# Reading the interface between a minibinder and ribosome-binding factor A

The target is bacterial ribosome-binding factor A: MSKRTEQVAELLRSTINQIIIKDFEAPKGTLVSVSEVTVAPDLKNATALVSIIPNNKIGSALEAIKKFTGHVQRELGSHISIKITPRINFELDERDLKYKAIDEALKN

The starting minibinder has 67 residues: SELSEEEIEAALEAFKARSRSGPLISGSVANLERFVNDLKEEGEPDLARVAQRFLDEAKEELARRQQ

Computed backbone of the complex, before any changes:
Amino acid sequence: MSKRTEQVAELLRSTINQIIIKDFEAPKGTLVSVSEVTVAPDLKNATALVSIIPNNKIGSALEAIKKFTGHVQRELGSHISIKITPRINFELDERDLKYKAIDEALKN
Amino acid sequence: SELSEEEIEAALEAFKARSRSGPLISGSVANLERFVNDLKEEGEPDLARVAQRFLDEAKEELARRQQ
């Protein structure tokens, strides 16, 4: 990632987390945040990795944050001074999960 | 089949490691506060106690940055 895309990625990570704190109604008993953003070289697309606790509620929480994408996209357009706001795609952050418990999450 | 204290502690350590910029610490406190309250309402006092430790730590960090 270039220095410019790294700066945009960090701005997006911080801003998206502020929007989540303000407006996102996470499913009860879940903790949801954006752990990392990567911006595509074209600066038109960004992937936001979502950290979700607990593992057994990943499915419902991931569905909820993906439905929240439209709101995030609108708020980014008003919160940051970037000429082109990248399209945000939420994906699950699976790094450092001690148990890799997707099977456990599906049991709920 | 409920989360163990060990499992929730490991997940919260990962969350802490990823919440590394100053603007995000206040958001982490708010999210942890809601999470602790939800665990108490769901009848998970042992898990809430573990999460409370992480909330207290986040509050201390936030206070240090405001000095």
């Amino acid at each position: 990632m270039s220095k410019r895309t790294e700066q945009v990625a960090e701005l997006l990570r911080s801003t998206i987390n502020q929007i989540i704190i303000k407006d996102f109604e996470a499913p009860k008993g879940t903790l949801v945040s954006v752990s990392e953003v990567t911006v595509a070289p074209d600066l038109k697309n960004a992937t936001a990795l979502v950290s979700i606790i607990p593992n057994n509620k990943i499915g419902s929480a991931l569905e909820a944050i993906k439905k929240f994408t439209g709101h995030v996209q609108r708020e980014l357009g008003s919160h940051i001074s970037i000429k082109i706001t990248p399209r945000i795609n939420f994906e699950l952050d699976e790094r450092d999960l001690k148990y890799k418990a997707i099977d456990e999450a599906l049991k709920n | 089949s409920e989360l163990s204290e060990e499992e929730i502690e490991a997940a919260l350590e990962a969350f802490k490691a990823r919440s590394r910029s100053g603007p995000l610490i206040s958001g982490s406190v708010a999210n942890l506060e809601r999470f602790v309250n939800d665990l108490k309402e769901e009848g998970e006092p042992d898990l809430a106690r573990v999460a409370q430790r992480f909330l207290d730590e986040a509050k201390e960090e936030l206070a240090r940055r405001q000095q």

The site on the target centres on strands bearing the hydrophobic L31 and I53, bordered by loops at A26 to T30 and P54 to K57. One helical stretch supplies R13, N17, Q18 and I21, and another supplies the charged D96, K100 and D103.

Every structure and every shift in binding here is computed, not measured. Each candidate makes a few changes to the running best, and they carry forward only if the prediction improves. Residues belong to the binder unless identified as the target's.

## Around the target's I21 and L31

The first candidate changes S to N at position 19, in helix 1, and S to F at position 28, in helix 2. Neither serine has a steady partner on the target. If we swap these in, does the binder hold on any differently?

Yes, it is predicted to hold on better, and this becomes the running best. N19 rests against target I21, which F28 just grazes. L24 gains contact with target Q18 and I21, while N31 leaves target L31. Covering the hydrophobic isoleucine probably helps, though neither change can be credited alone.

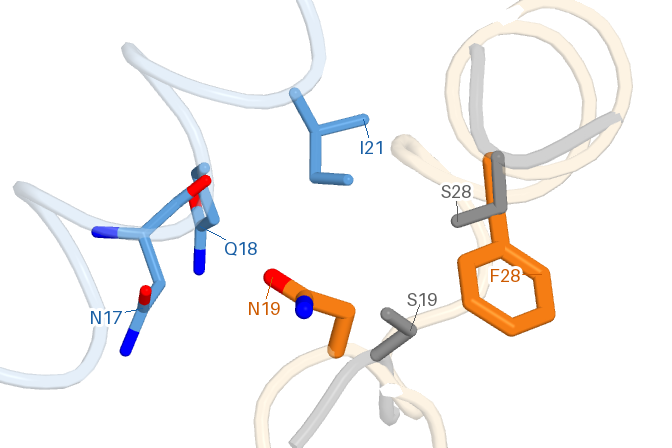
S to N at position 19 and S to F at position 28 near target N17, Q18 and I21, with old side chains gray, new ones orange and target residues blue. Here and below, any dashes link polar atoms that lie close in one sampled model; the text follows the consensus of the predictions, so the two can differ.

Next come L to I at position 12, in helix 1, and L to A at position 24, in helix 2. L12 brushes target L31, and L24 lies against target Q18 and I21. Is it true that binding would be unaffected?

No, predicted binding drops, and both leucines stay. I12 brushes target I53, while A24 has no lasting contact. Alanine is probably too short to cover the surface that leucine reaches.

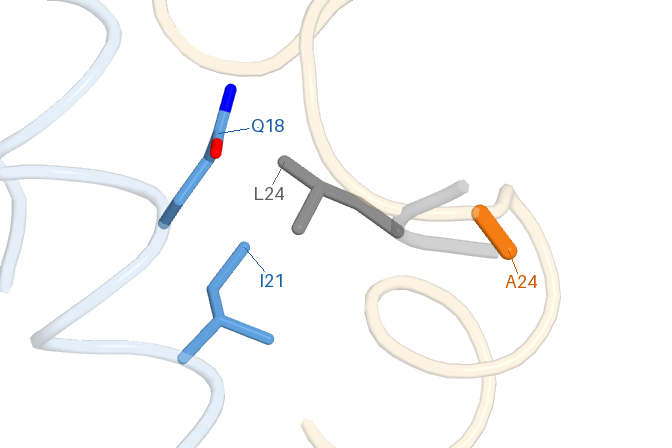
L to A at position 24, beside target Q18 and I21.

Now take E to P at position 2, N to Y at position 19 and F to Y at position 35. E2, in the opening loop, grazes target D103; N19 meets target I21; and F35, in helix 2, covers target G29, T30 and L31. How does predicted affinity respond?

Predicted affinity falls, and the candidate is dropped. P2 has no steady partner, Y19 moves to target S33, and Y35 covers the same residues as before. Leaving target I21 or burying a hydroxyl at position 35 could be costly, but the contacts do not settle the cause.

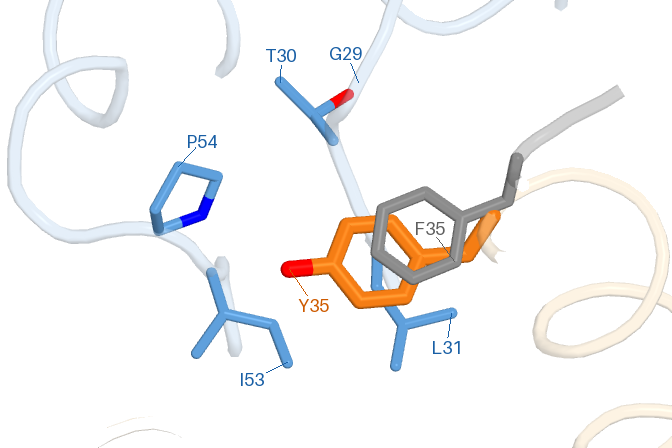
F to Y at position 35, with target G29, T30, L31, I53 and P54.

Another candidate changes N to M at position 19, F to D at position 28 and F to Q at position 35. N19 and, faintly, F28 touch target I21, while F35 spans target G29 to L31. Is the effect enhancing, neutral or detrimental?

It is predicted to be strongly detrimental, so the running best stands. The binder sits in a different pose, with M19 unengaged. D28 forms a salt bridge with target R13 and a hydrogen bond with target N17, while Q35 touches target L31 and bonds to the backbone of target V32. These polar links apparently cannot replace the original packing.

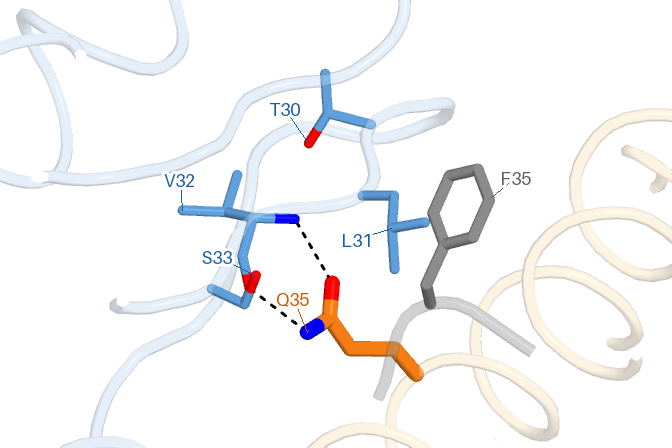
F to Q at position 35, with target T30, L31, V32 and S33.

## Between the target's I53 and K100

Consider L to W at position 3, in the opening loop, and A to R at position 14, in helix 1. L3 leans on target P54, and A14 has no regular contact. Is binding increased, decreased or unchanged?

Predicted binding is increased, and both changes carry forward. W3 reaches target I53 as well as P54, R14 forms a salt bridge with target D96, and F15 picks up target V32 and S51. A broader ring on a hydrophobic patch and a positive charge facing an acid are both plausible contributors.

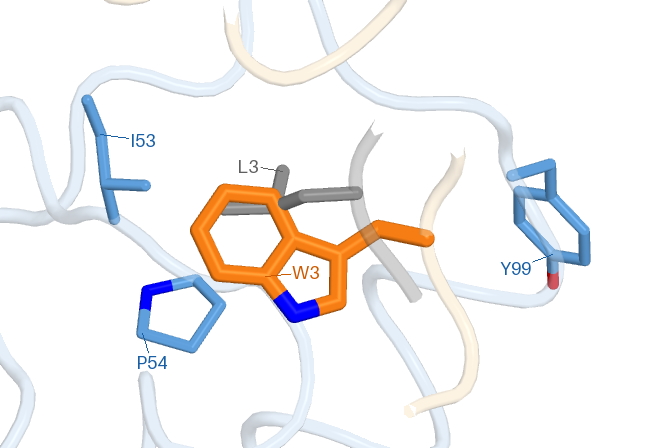
L to W at position 3, with target I53, P54 and Y99.

The next changes are E to R at position 13, F to A at position 15 and S to G at position 26. F15, in helix 1, contacts target L31, V32, S33, S51 and I53; the other two helical positions have no steady partners. Would this binder hold the target more firmly?

Yes, more firmly in the prediction, and it becomes the running best. A15 only skims target I53, and positions 13 and 26 remain unengaged. However, the backbones of S1 and W3 now hydrogen-bond to target N55, and W3 reaches target D96. Removing a bulky ring may let the opening loop settle closer, although that change is not tested alone.

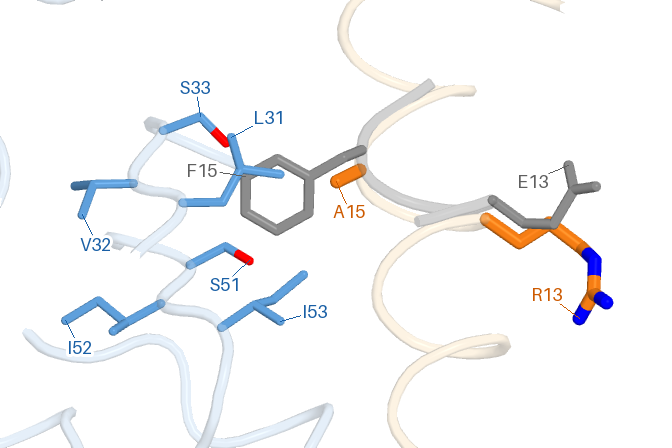
F to A at position 15 and E to R at position 13, with target L31 to S33 and S51 to I53.

In helix 1, suppose we change E to I at position 7 and N to E at position 19. E7 forms a salt bridge with target K100 but also lies near the acidic target D103 and E104. N19 now brushes target N17 and S33. Does the grip differ?

Yes, the modelled grip is much weaker, and neither change is kept. I7 still touches target K100 but cannot pair with its charge, and the bonds to target N55 vanish. These losses seem to outweigh new links from E19 to target R13, N31 to target L31 and R34 to target T30.

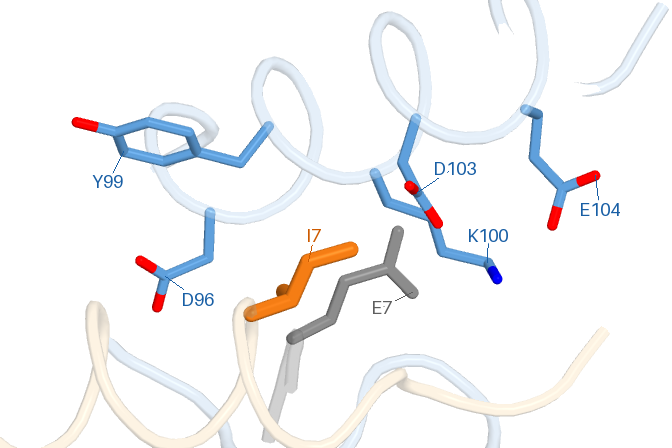
E to I at position 7, with target K100, D103 and E104.

At the chain's tip, try S to Q at position 1 and E to D at position 2. The S1 backbone bonds to target N55, and E2 lightly touches target N55, N56 and K100. Would this leave binding unaffected?

Yes, predicted binding is essentially unaffected, and the running best stays. Q1 keeps the bond, and D2 rests against target N56. A bond made through the backbone can plausibly tolerate a different side chain.

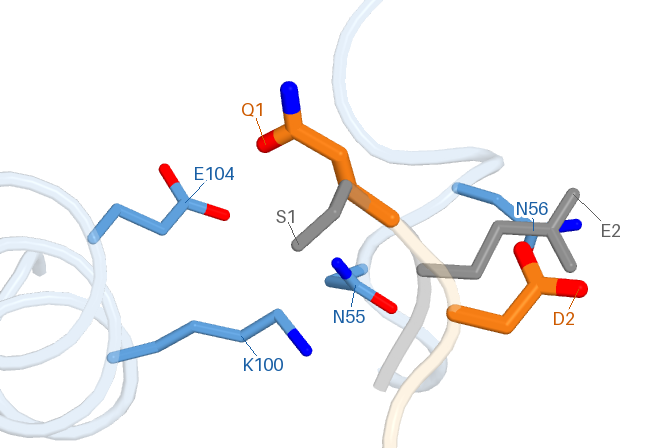
S to Q at position 1 and E to D at position 2, with target N55, N56 and K100.

## Along the binder's second helix

Here the changes are G to D at position 27 and R to A at position 34. G27 just reaches target I21, and R34 has no steady contact in the running best. What happens to predicted affinity?

Predicted affinity falls sharply, and both changes are discarded. D27 presses against target I21, and A34 has no partner. The opening loop loses its bonds to target N55 and its contact with target D96. A carboxylate is probably a poor neighbour for isoleucine, but the local contacts do not explain those distant losses.

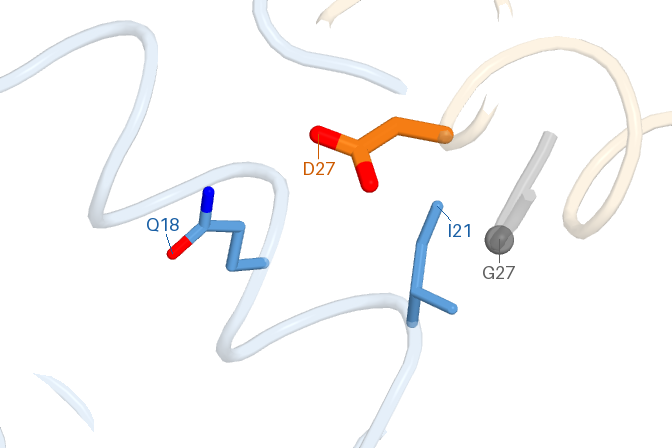
G to D at position 27, beside target Q18 and I21.

Farther along, take D to L at position 38 and E to D at position 41. D38 sits against target K28 and G29, hydrogen-bonding to the glycine's backbone, while E41 forms a salt bridge with target K28. Would you call these changes enhancing, neutral or detrimental?

They are severely detrimental to computed affinity and are not kept. The binder cannot be placed reliably, so its new contacts are unknown. Leucine's side chain cannot make the hydrogen bond, and aspartate has less reach than glutamate, so the pair may undo an anchor on this target loop.

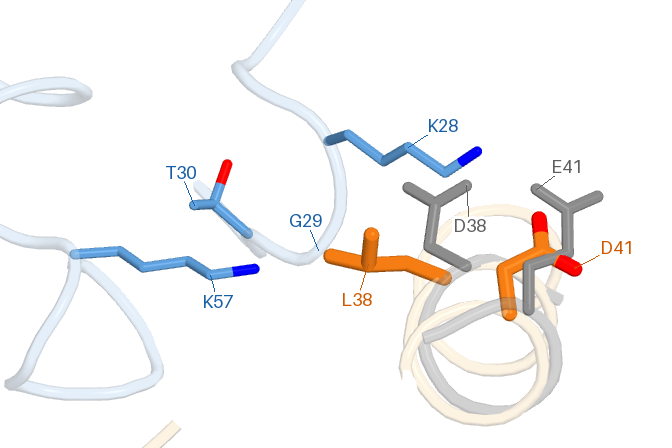
D to L at position 38 and E to D at position 41, with target K28, G29, T30 and K57.

## Around the target's P54 and D96

This candidate combines E to D at position 2, W to F at position 3 and F to V at position 28. E2 skims target N55, N56 and K100, and F28 skims target I21 and L31. W3 nestles among target I53, P54, N55, D96, L97 and K100. Does binding increase, decrease or stay unchanged?

Predicted binding decreases greatly, so the running best remains. D2 meets target N56, V28 has no steady contact, and F3 retains only target P54. The backbone bonds to target N55 disappear. Since D2 is tolerated in an earlier candidate, the smaller side chains at positions 3 and 28 are likelier causes.

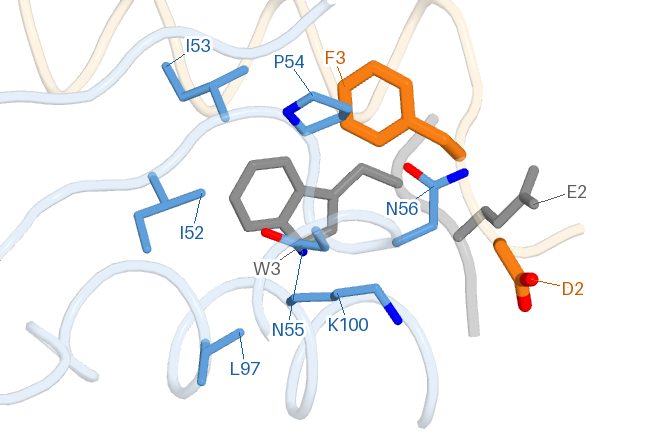
W to F at position 3 and E to D at position 2, with target I53 to N56, L97 and K100.

Now pair E to P at position 2 with I to F at position 8, in helix 1. E2 has those same light contacts, and I8 rests on target P54. With these changes, would the binder hold on more firmly?

Yes, it is expected to hold more firmly, and this becomes the running best. F8 covers target I53 and P54, P2 grazes target N55 and K100, and S1 gains a hydrogen bond to target K100. The ring may fill out the hydrophobic patch while proline stiffens the loop, but their shares cannot be separated.

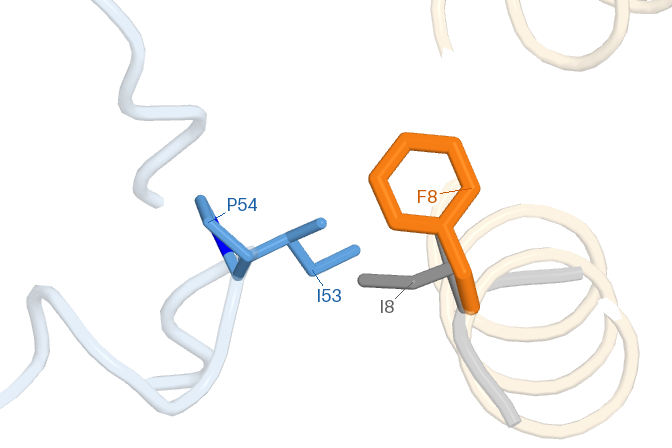
I to F at position 8, beside target I53 and P54.

Next are R to L at position 14 and L to Y at position 24. R14 pairs with the charge of target D96, and L24 now lies against target N17 and Q18. If we make both swaps, does the hold change?

Yes, the predicted hold is far weaker, and neither swap survives. L14 touches target D96 without a salt bridge, and Y24 keeps only target N17. The opening loop loses its hydrogen bonds to target N55 and K100. Facing an acid with a nonpolar group is one likely cost, and tyrosine's shape may be another.

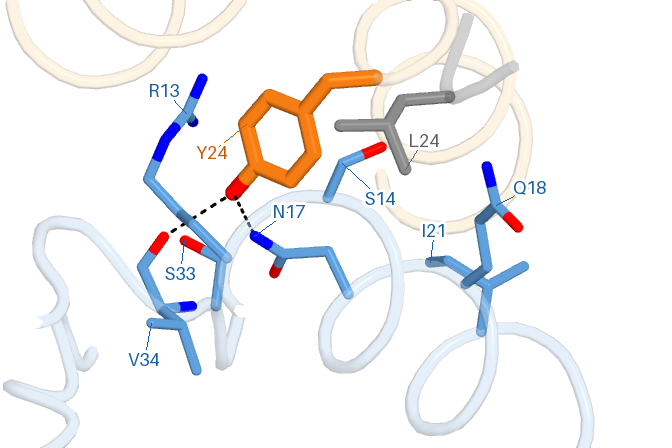
L to Y at position 24, with target N17, Q18 and I21.

Another pairing is P to E at position 2 and R to A at position 14. P2 brushes target N55 and K100, and R14 bridges to target D96. Is it true that binding would stay the same?

No, computed binding drops, so P2 and R14 remain. Neither new residue makes a lasting contact, and the loop's hydrogen bonds again disappear. An earlier running best bonds to target N55 with E2 present, which points toward the missing arginine as a cause.

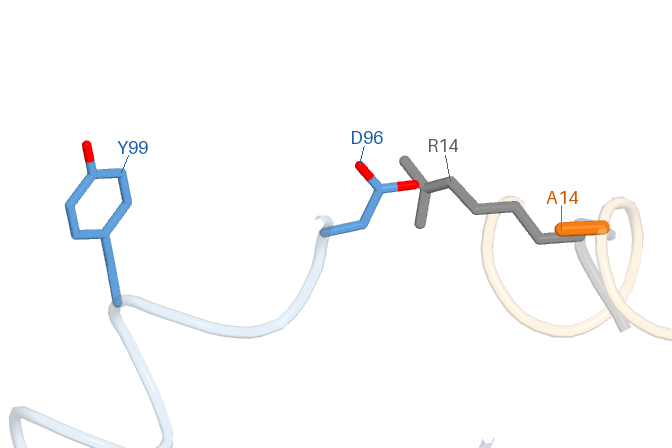
R to A at position 14, beside target D96 and Y99.

## Across the target's strands and their borders

Consider L to D at position 12, F to L at position 35 and E to P at position 42. L12 contacts target I53; F35 covers target G29, T30, L31, I53 and P54; and E42, in helix 2, forms a salt bridge with target K57. Where does predicted affinity go?

Predicted affinity falls steeply, and the candidate is set aside with no dependable bound arrangement to inspect. A charge beside a hydrophobic patch, a lost ring and a helix-disrupting proline in place of a salt bridge could each contribute.

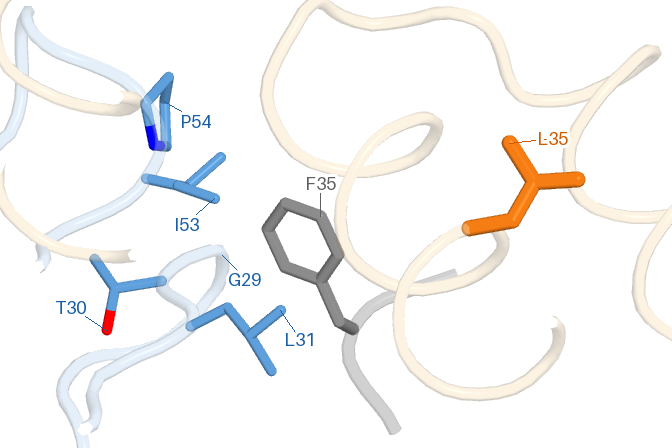
F to L at position 35, with target G29, T30, L31, I53 and P54.

F to L at position 35 also appears with A to V at position 11 and P to S at position 23. F35 covers the patch just described, A11 in helix 1 meets target I53, and P23 in helix 2 grazes target S14 and Q18. Is this combination enhancing, neutral or detrimental?

The prediction is strongly detrimental, and nothing carries forward. V11 adds target D96, S23 hydrogen-bonds to target S14, and N31 meets target L31. But L35 keeps only target G29 and L31, W3 leaves target I53, and the bonds to target N55 are lost. Leucine may be too small to span the patch, and valine may crowd W3.

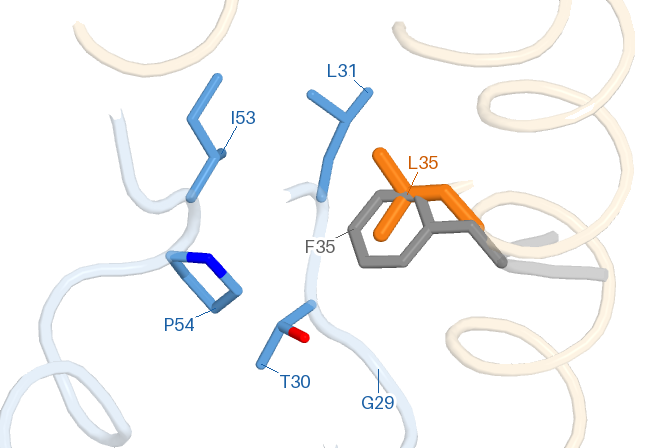
F to L at position 35, shown against target G29 to L31, I53 and P54.

Now take W to P at position 3 and L to F at position 24. W3 contacts target I53, P54, N55 and D96, and L24 contacts target N17 and Q18. Is binding increased, decreased or unchanged?

Modelled binding is greatly decreased, and the running best stands. P3 keeps only target P54, F24 keeps only target N17, and the loop's hydrogen bonds to target N55 and K100 are gone. Proline lacks both tryptophan's broad surface and a backbone NH, which may explain the loop's losses.

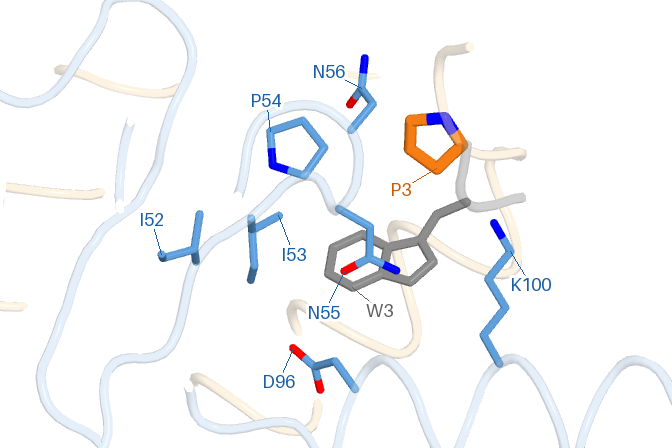
W to P at position 3, with target I53, P54, N55, D96 and K100.

## The whole interface

The overall best is the candidate that brings in P2 and F8 together: SPWSEEEFEAALRRAKARNRSGPLIGGFVANLERFVNDLKEEGEPDLARVAQRFLDEAKEELARRQQ

It also carries W3, R13, R14, A15, N19, G26 and F28. Its interface is modelled with confidence, and it is predicted to bind far better than the starting design.

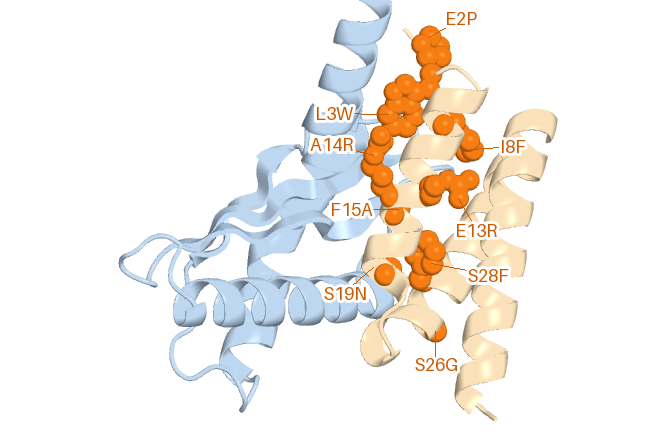
The final complex, with the target pale blue, the binder pale orange and side chains that differ from the start as orange spheres.

Because the changes come in groups, preferences at single positions are inferences. The predictions favor hydrophobic cover over target I53 and P54, supplied by the rings of W3, F8 and F35 alongside A11 and L12. Bulk is not needed everywhere: alanine serves at position 15, and leucine at position 24 fares better than candidates with alanine or an aromatic ring there.

Around that core, the predictions favor complementary charges, with R14 facing target D96, E7 near target K100, E41 facing target K28 and E42 facing target K57. They also favor hydrogen bonds from D38 to the backbone of target G29, and from the backbones of S1 and W3 to target N55. They argue against shrinking the rings at positions 3 and 35, putting nonpolar side chains at positions 7, 14 and 38, or placing an acid against target I21 or I53.